An antibody Fv against an Abi-like protein

The surface covered by the binder was a patchwork of helix and loop on an Abi-like protein from Pedobacter nyackensis, with charged side chains lying among hydrophobic and aromatic ones. The structures and binding outcomes described here all came from computation, and none was measured.

Target sequence: MCFELLTIGEMSHLYRGLKNNSDKKRIADFFELHPTVFTSWLHTLTYVRNICAHHSRLWNRDLAIEPELLIKPKGNWITTRYENNKRVFYFLCVLRYLLNRANPNNTMQTKIENLFLKYPTIPIKFLGIPSDGNGNLLNWKLEKIWQ

Starting binder: VH: QVQLVQSGAEVKKPGSSVKVSCKASGYTILQGKMHWVRQAPGQGLEWIGYILPYNGDTEYNQKFKDKATITADESTNTAYMELSSLRSEDTAVYYCARNGFGLDYWGQGTLVTVSS VL: DIQMTQSPSTLSASVGDRVTITCSASSSIEVVHWYQQKPGKAPKLLIYTNDYLQSGVPARFSGSGSGTEFTLTISSLQPDDFATYYCHQDDSSTATFGQGTKVEVK

The two are predicted to dock like this:
């Protein structure tokens, strides 16, 4: 995971350095994002890479940065309005959305599931998964982005 | 192409109120927080508060909690800040700024002058 | 609230000088941003998230630091760089700016 984030960090730097707005738009369009959202999400990946490289905690806290919200998604996304964009769950959705365009056969859902099967005493809610309209933890695996 | 355009300068009497607008273009204000920052003449930058228009959440610097009210209108892509019970000490330039890892886009500023 | 203290408050420098501005936080923080402001204009973001250069900002600007100490460096001061500089922190609930550093002609 951290090795892939190092590659994304290099792409974030290159994308910000592009002088041609048309090129910025074409790249963001491949990921089905507006350029401002894509810029934000690439930097979020870079931030998380730095947390991982320093062995700092990702879960059960608000992160210091706020990836932009995706309001009118062109691809599969979370349909609930319970998103907390400062928690690691939102970041996992960001990463999945990008990976679904770059590597549609990614196994990210399975890897997350297996982690919590291996450590069943760790509450999954500490990722920051939002509650549904009834106060229950959202069944994140039923969201289209995770299918 | 992101742009924030604020309403024009205001001259107000003590005790009145003023509502400053900040119209965004090139993105939707629902994407993130909109902050308000003031700068009194010859002084530094002072954070007032923010709104997250997506869900209406606000947060205020304690100094401004009874002075400022921040709102937004999704349909016009515009954020607002109202200052109440104006005093001469409220004379300042007021900026809106969007949060996109730092305050990456700023409005041009709105001068509010409070004098009798 | 986390207080941000800039040093120095005023700095006299010549074109070509290496300029260093320091920002100290009252407690440990993860992220600092830096802004430049010229008279009569809105602030402009220079450095975000400690050491990332905003688009369109010259490479002579750089940021560094962690914990409670953060630094903005201008490697070779240019005439366009005489301005006031602010650090800014934005934790989960509140934001604060440093008091500013005015860089002026020696």
């Amino acid at each position: 995971m951290c090795f892939e984030l190092l590659t994304i960090g290099e792409m974030s730097h290159l994308y910000r350095g592009l002088k041609n707005n048309s090129d910025k738009k074409r790249i963001a369009d491949f990921f089905e994002l507006h350029p401002t959202v894509f810029t934000s999400w690439l930097h979020t990946l870079t931030y998380v890479r730095n947390i991982c490289a320093h062995h700092s905690r990702l879960w059960n806290r608000d992160l210091a940065i706020e990836p932009e919200l995706l309001i009118k998604p062109k691809g599969n996304w979370i349909t609930t309005r319970y998103e907390n964009n400062k928690r690691v769950f939102y970041f996992l959705c960001v990463l999945r959305y990008l990976l679904n365009r770059a590597n549609p056969n990614n196994t990210m859902q399975t890897k997350i599931e297996n982690l919590f099967l291996k450590y069943p005493t760790i509450p999954i809610k500490f990722l920051g998964i939002p509650s549904d309209g009834n106060g229950n933890l959202l069944n994140w695996k039923l969201e289209k982005i995770w299918q | 192409q992101v742009q924030l355009v604020q309403s024009g300068a205001e001259v107000k009497k003590p005790g009145s109120s003023v509502k400053v607008s900040c119209k965004a273009s090139g993105y939707t204000i629902l994407q993130g927080k909109m902050h308000w920052v003031r700068q009194a003449p010859g002084q530094g930058l002072e954070w007032i508060g923010y709104i997250l228009p997506y869900n209406g959440d606000t947060e205020y610097n304690q100094k401004f909690k009874d002075k400022a009210t921040i709102t937004a209108d999704e349909s016009t892509n515009t954020a607002y800040m109202e200052l109440s019970s104006l005093r001469s000490e409220d004379t300042a330039v007021y900026y809106c700024a969007r949060n996109g890892f730092g305050l990456d886009y700023w409005g041009q500023g709105t001068l509010v002058t409070v004098s009798s | 609230d986390i207080q941000m203290t800039q040093s120095p408050s005023t700095l006299s420098a010549s074109v070509g000088d290496r300029v260093t501005i320091t920002c100290s936080a009252s407690s440990s923080i993860e992220v600092v941003h830096w802004y430049q402001q010229k008279p009569g204009k809105a602030p402009k973001l220079l450095i975000y998230t400690n050491d990332y250069l905003q688009s369109g900002v010259p490479a002579r600007f750089s940021g560094s630091g962690s914990g409670t100490e953060f630094t903005l460096t201008i490697s070779s001061l240019q005439p366009d760089d005489f301005a006031t500089y602010y650090c800014h922190q934005d934790d989960s609930s509140t934001a604060t700016f440093g008091q500013g550093t005015k860089v002026e002609v020696k």

Numbering runs sequentially along each chain. Binder residues carry the label VH or VL, and unlabelled residues belong to the target. At the outset, VL lay mainly against the helical residues around H43 and Y47, while VH covered loop residues from E66 to I71 and around R81. Each step was compared with the parent sequence, meaning the best design up to that point.

1. Of the parent sequence and the VH Y54G variant, the better predicted binder was the parent, by a wide margin. The tyrosine, in CDR-H2, had rested against L69, I71 and R81, and its backbone had hydrogen-bonded to R81. With glycine, no reliable bound structure emerged. Removing the ring probably uncovered a hydrophobic patch and made the loop more flexible.

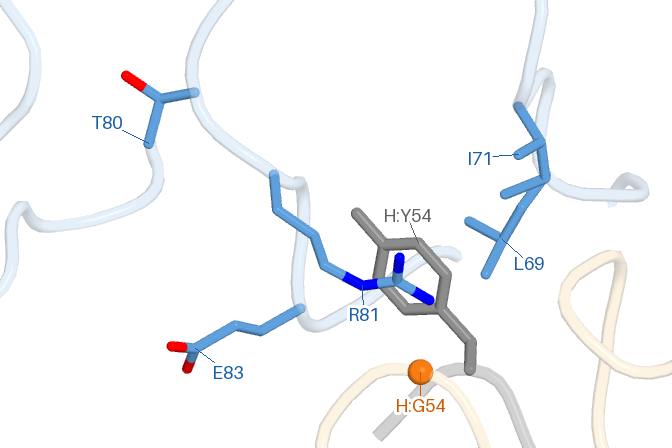
VH Y54G near L69, I71 and R81, with the old side chain in gray, the new one in orange and target residues in blue. Here and below, any dashes link polar atoms that lie close in one sampled model; the text counts only contacts that most of the models share.

2. The complex bearing VH L30E + VH R98S + VL Y52V was predicted to be much looser than the parent's. VH L30 had leaned on I71, VH R98 had formed a salt bridge with E68, and VL Y52 had lain against H43 and T46 while hydrogen-bonding to N50. The variant could not be placed with confidence, and the blame could not be divided among the replacements.

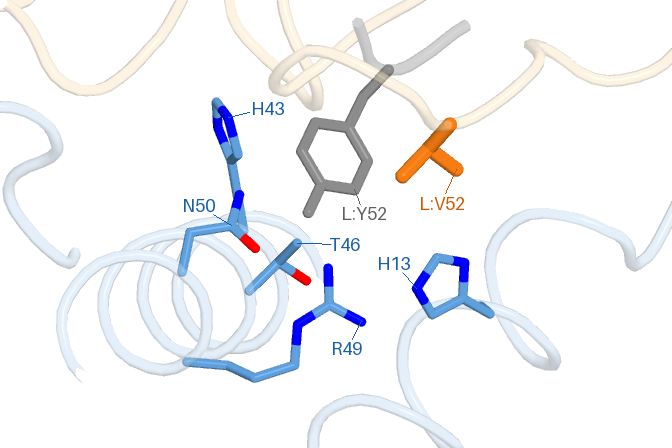
VL Y52V with H43, T46 and N50.

3. The computed effect of VH Q31R + VH F101S + VL Y52T on binding was strongly detrimental. VH Q31 had hydrogen-bonded to T36 and E68, VH F101 had nestled among S40, H43, T44, I65 and E66, and VL Y52 had covered H43 and T46. No dependable arrangement was found for the variant. Shrinking two aromatic residues while lengthening a polar one may have disturbed too much at once.

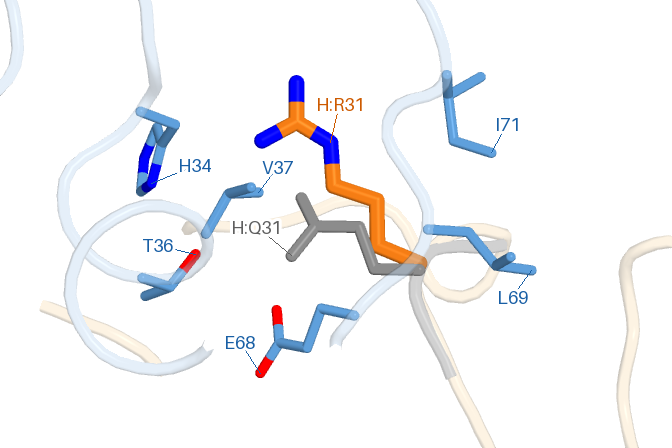
VH Q31R laid onto the parent's pose, with T36, V37, E68 and L69.

4. Against the parent sequence, VH L30F + VH K33E + VL Y48G + VL S55R lost heavily on predicted affinity. The binding geometry became uncertain, but the old contacts suggested some causes. VH K33 had paired with E66, which glutamate would repel, and glycine removed the VL Y48 ring that had met R16 and H43. VL S55R put a positive charge near R16, while VH L30F added bulk beside I71.

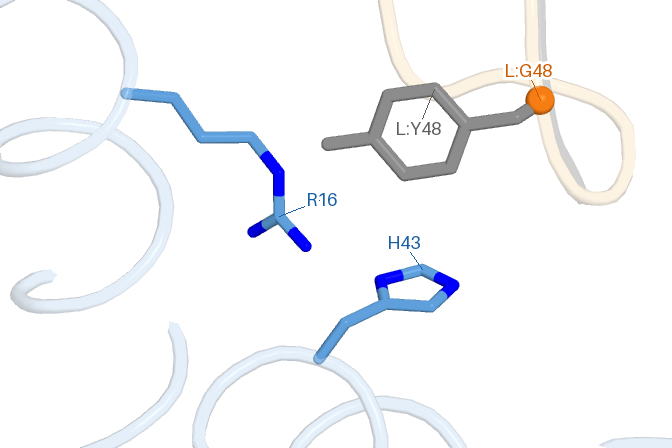
VL Y48G laid onto the parent's pose, with R16 and H43.

5. Between the parent sequence and VH T28D + VH D57V + VL D51S, the better predicted binder was the variant. The contacts did not explain this: VH position 28 only grazed I71 before and after, and the other two positions never held a steady contact. Altered charge or loop shape may have contributed. All three replacements entered the parent sequence.

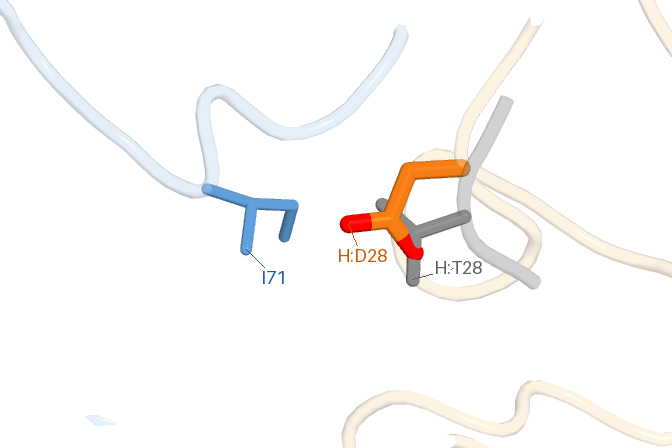
VH T28D beside I71.

6. With VL Y52R, the modelled complex was likely looser than with the parent. The CDR-L2 tyrosine had covered H43 and T46 and hydrogen-bonded to N50, whereas arginine merely brushed T46. This single replacement suggested that a flat ring suited the helix face better than a flexible, charged chain.

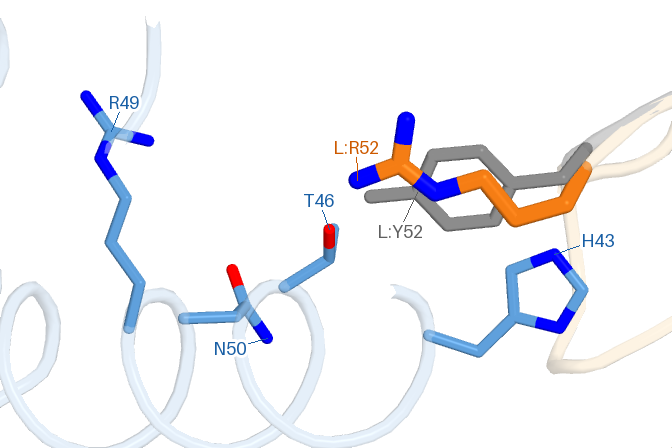
VL Y52R with H43, T46, R49 and N50.

7. The predicted effect of VH K33R + VH F101T + VL D91Q + VL T94P was favorable. Arginine at VH 33 kept the salt bridge to E66 and added hydrogen bonds to N84 and N85, plausibly because its guanidinium group can reach several partners, although it lay against the like-charged K86. Threonine at VH 101 retained H43 but gave up S40 and I65. VL Q91 settled onto A64, and VL 94 stayed out of contact. The binder also shifted: VH N55 gained hydrogen bonds to the backbone of R81 and E83, and VH D28 met I71, while VH Q31 left T36 and V37 and VH R98 lost its salt bridge to E68. No replacement could be credited alone, and all four were carried forward.

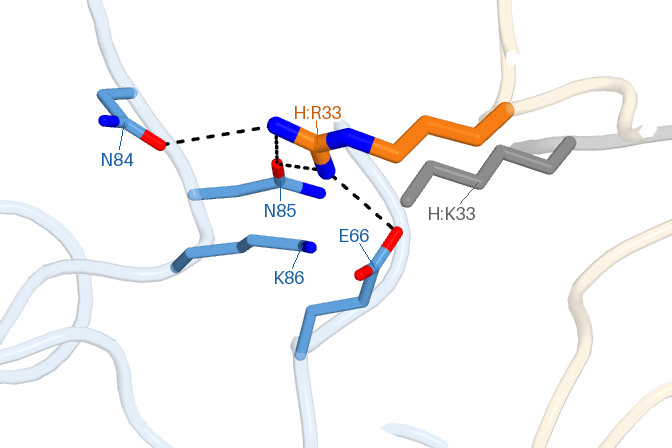
VH K33R with E66, N84, N85 and K86.

8. Against this new parent sequence, VH L52I lost on computed affinity. Leucine had packed against L69, but isoleucine made only glancing contact with L69 and N85. Despite some new contacts elsewhere, the hydrogen bonds from VH R33 to N85 and from VH N55 to R81 disappeared. Isoleucine branches closer to the backbone, which probably spoiled the local fit.

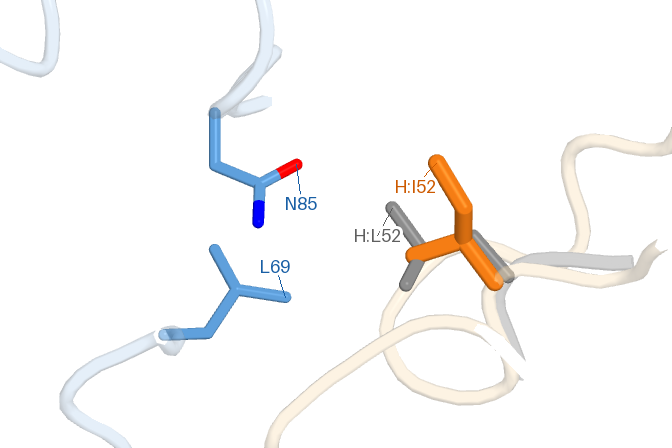
VH L52I with L69 and N85.

9. Of the parent sequence and VH G32N, the variant was expected to bind better. Glycine had made no lasting contact, whereas asparagine hydrogen-bonded to E68, so the gain plausibly came from offering that carboxylate another donor. Next door in CDR-H1, VH Q31 stopped packing on E68 and now bonded to the L69 backbone through its side chain instead of its main chain. VH N55 also came to rest on Y82. The replacement joined the parent sequence.

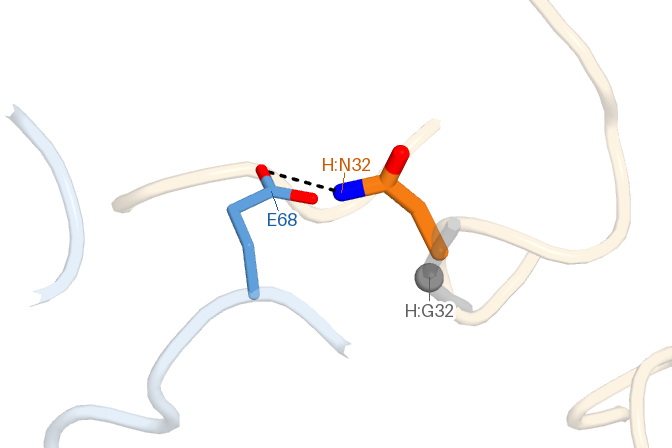
VH G32N beside E68.

10. The complex carrying VH R33G + VH L52K + VH Y54R + VL Y48D was predicted to be looser than the parent's. New salt bridges formed between VH R54 and E83, VL D48 and R16, and VH E59 and K86, and VH K52 hydrogen-bonded to N85. However, glycine abandoned every contact of VH R33, VH 52 left L69, VL 48 left H43, and VH N55 lost its backbone partners. The new charge pairs apparently did not repay those losses.

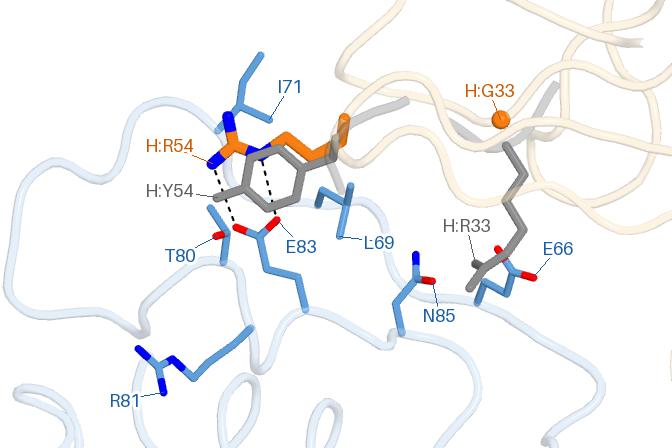
VH Y54R and VH R33G with E66, L69, I71, R81, E83 and N85.

11. The modelled effect of VH L30F + VH R33G + VH Y54T + VL Y52N was severely detrimental. VH L30 had been only lightly engaged, but VH R33 had held E66 and N85, VH Y54 had covered L69, I71 and R81, and VL Y52 had rested on H43. The variant gave no trustworthy pose, perhaps because three separate footholds were cut back together.

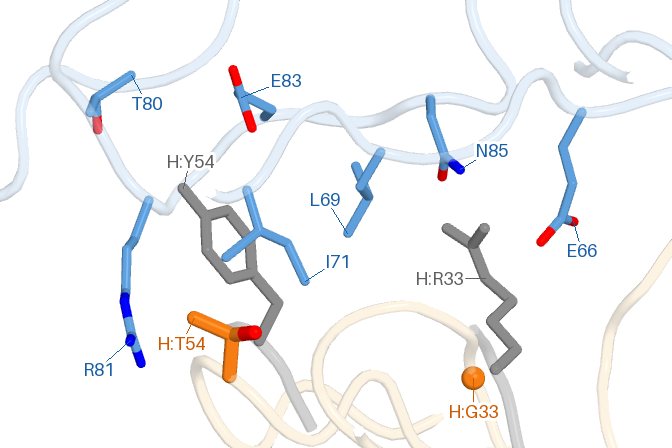
VH Y54T and VH R33G laid onto the parent's pose, with E66, L69, I71, R81 and N85.

12. VL E30Y lost by a large margin on predicted affinity. The CDR-L1 glutamate had formed a salt bridge with R61 and a hydrogen bond with Y47, while touching I51. Tyrosine kept I51 and hydrogen-bonded to S56, but lost both R61 and Y47, and VH Q31 and VH N55 each lost a contact too. The site seemed to need the negative charge more than a larger surface.

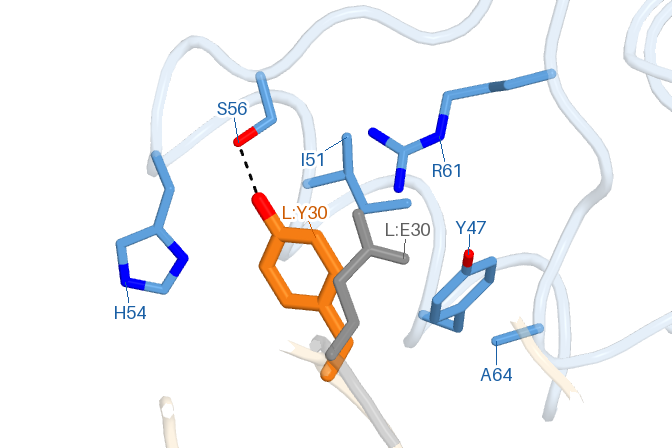
VL E30Y with Y47, I51, S56 and R61.

13. Of the parent sequence and VH L52P + VH Y54F + VL Y48H, the parent was by far the better predicted binder. Phenylalanine still covered L69 and I71, and histidine still met H43, but proline left L69, and both VH 54 and VH N55 lost their hydrogen bonds to R81. Proline may have distorted CDR-H2, though the missing tyrosine hydroxyl could also have mattered.

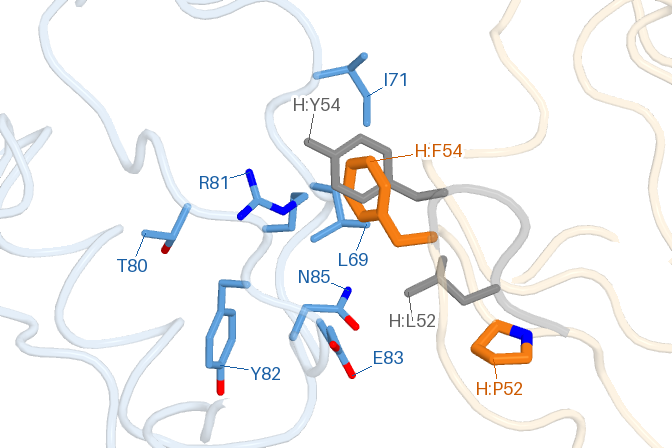
VH Y54F and VH L52P with L69, I71, R81 and E83.

14. With VH Y50F + VH L52P + VH N99K + VL T49S, the complex was expected to be far looser than with the parent. VH K99 turned a hydrogen bond to E66 into a salt bridge, and VL S49 kept its hydrogen bond to H43 but stopped packing against H43 and I65. VH 50 lost a faint contact with K86. Proline at VH 52 again left L69, and VH Y54 slipped off I71, which made it a suspect, although it was never tried alone.

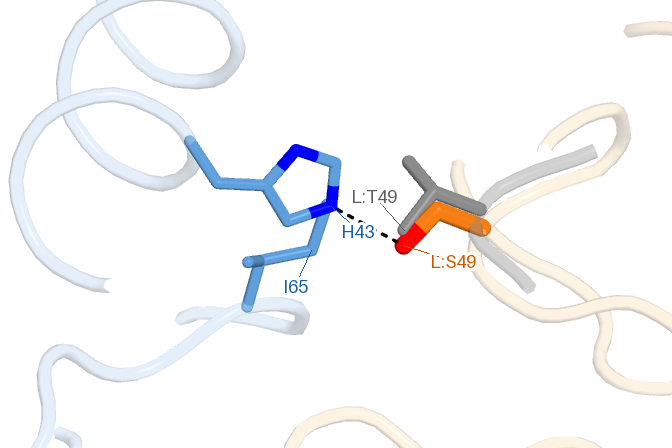
VL T49S with H43 and I65.

The best design overall came from step 9 and was predicted to bind far better than the start, with a confidently modelled interface. It carried VH T28D + VH G32N + VH K33R + VH D57V + VH F101T + VL D51S + VL D91Q + VL T94P.

Final binder: VH: QVQLVQSGAEVKKPGSSVKVSCKASGYDILQNRMHWVRQAPGQGLEWIGYILPYNGVTEYNQKFKDKATITADESTNTAYMELSSLRSEDTAVYYCARNGTGLDYWGQGTLVTVSS VL: DIQMTQSPSTLSASVGDRVTITCSASSSIEVVHWYQQKPGKAPKLLIYTNSYLQSGVPARFSGSGSGTEFTLTISSLQPDDFATYYCHQDQSSPATFGQGTKVEVK

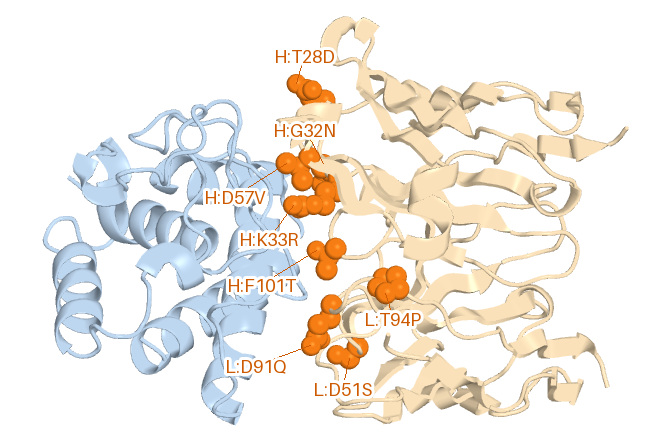
The whole final complex, with the target in pale blue, the binder in pale orange and side chains that differ from the start as orange spheres.

Across the target's acidic E66 and E68, the predictions favored hydrogen-bond donors: glutamine at VH 31, asparagine at VH 32 and VH 99, and arginine at VH 33, the last supported only as part of a group. Over L69 and I71, they favored leucine at VH 52 and tyrosine at VH 54, with VH N55 bonding to the nearby backbone. On the other side, they favored glutamate at VL 30 for R61 and Y47, and tyrosine at VL 52 against H43, alongside VL Y48 and VL T49. A large ring at VH 101 appeared dispensable.

The clearest changes to avoid were those predicted to weaken binding on their own: glycine at VH 54, isoleucine at VH 52, tyrosine at VL 30 and arginine at VL 52. Grouped replacements also cautioned against proline at VH 52, glycine or glutamate at VH 33, and trading established packing and hydrogen bonds for new salt bridges.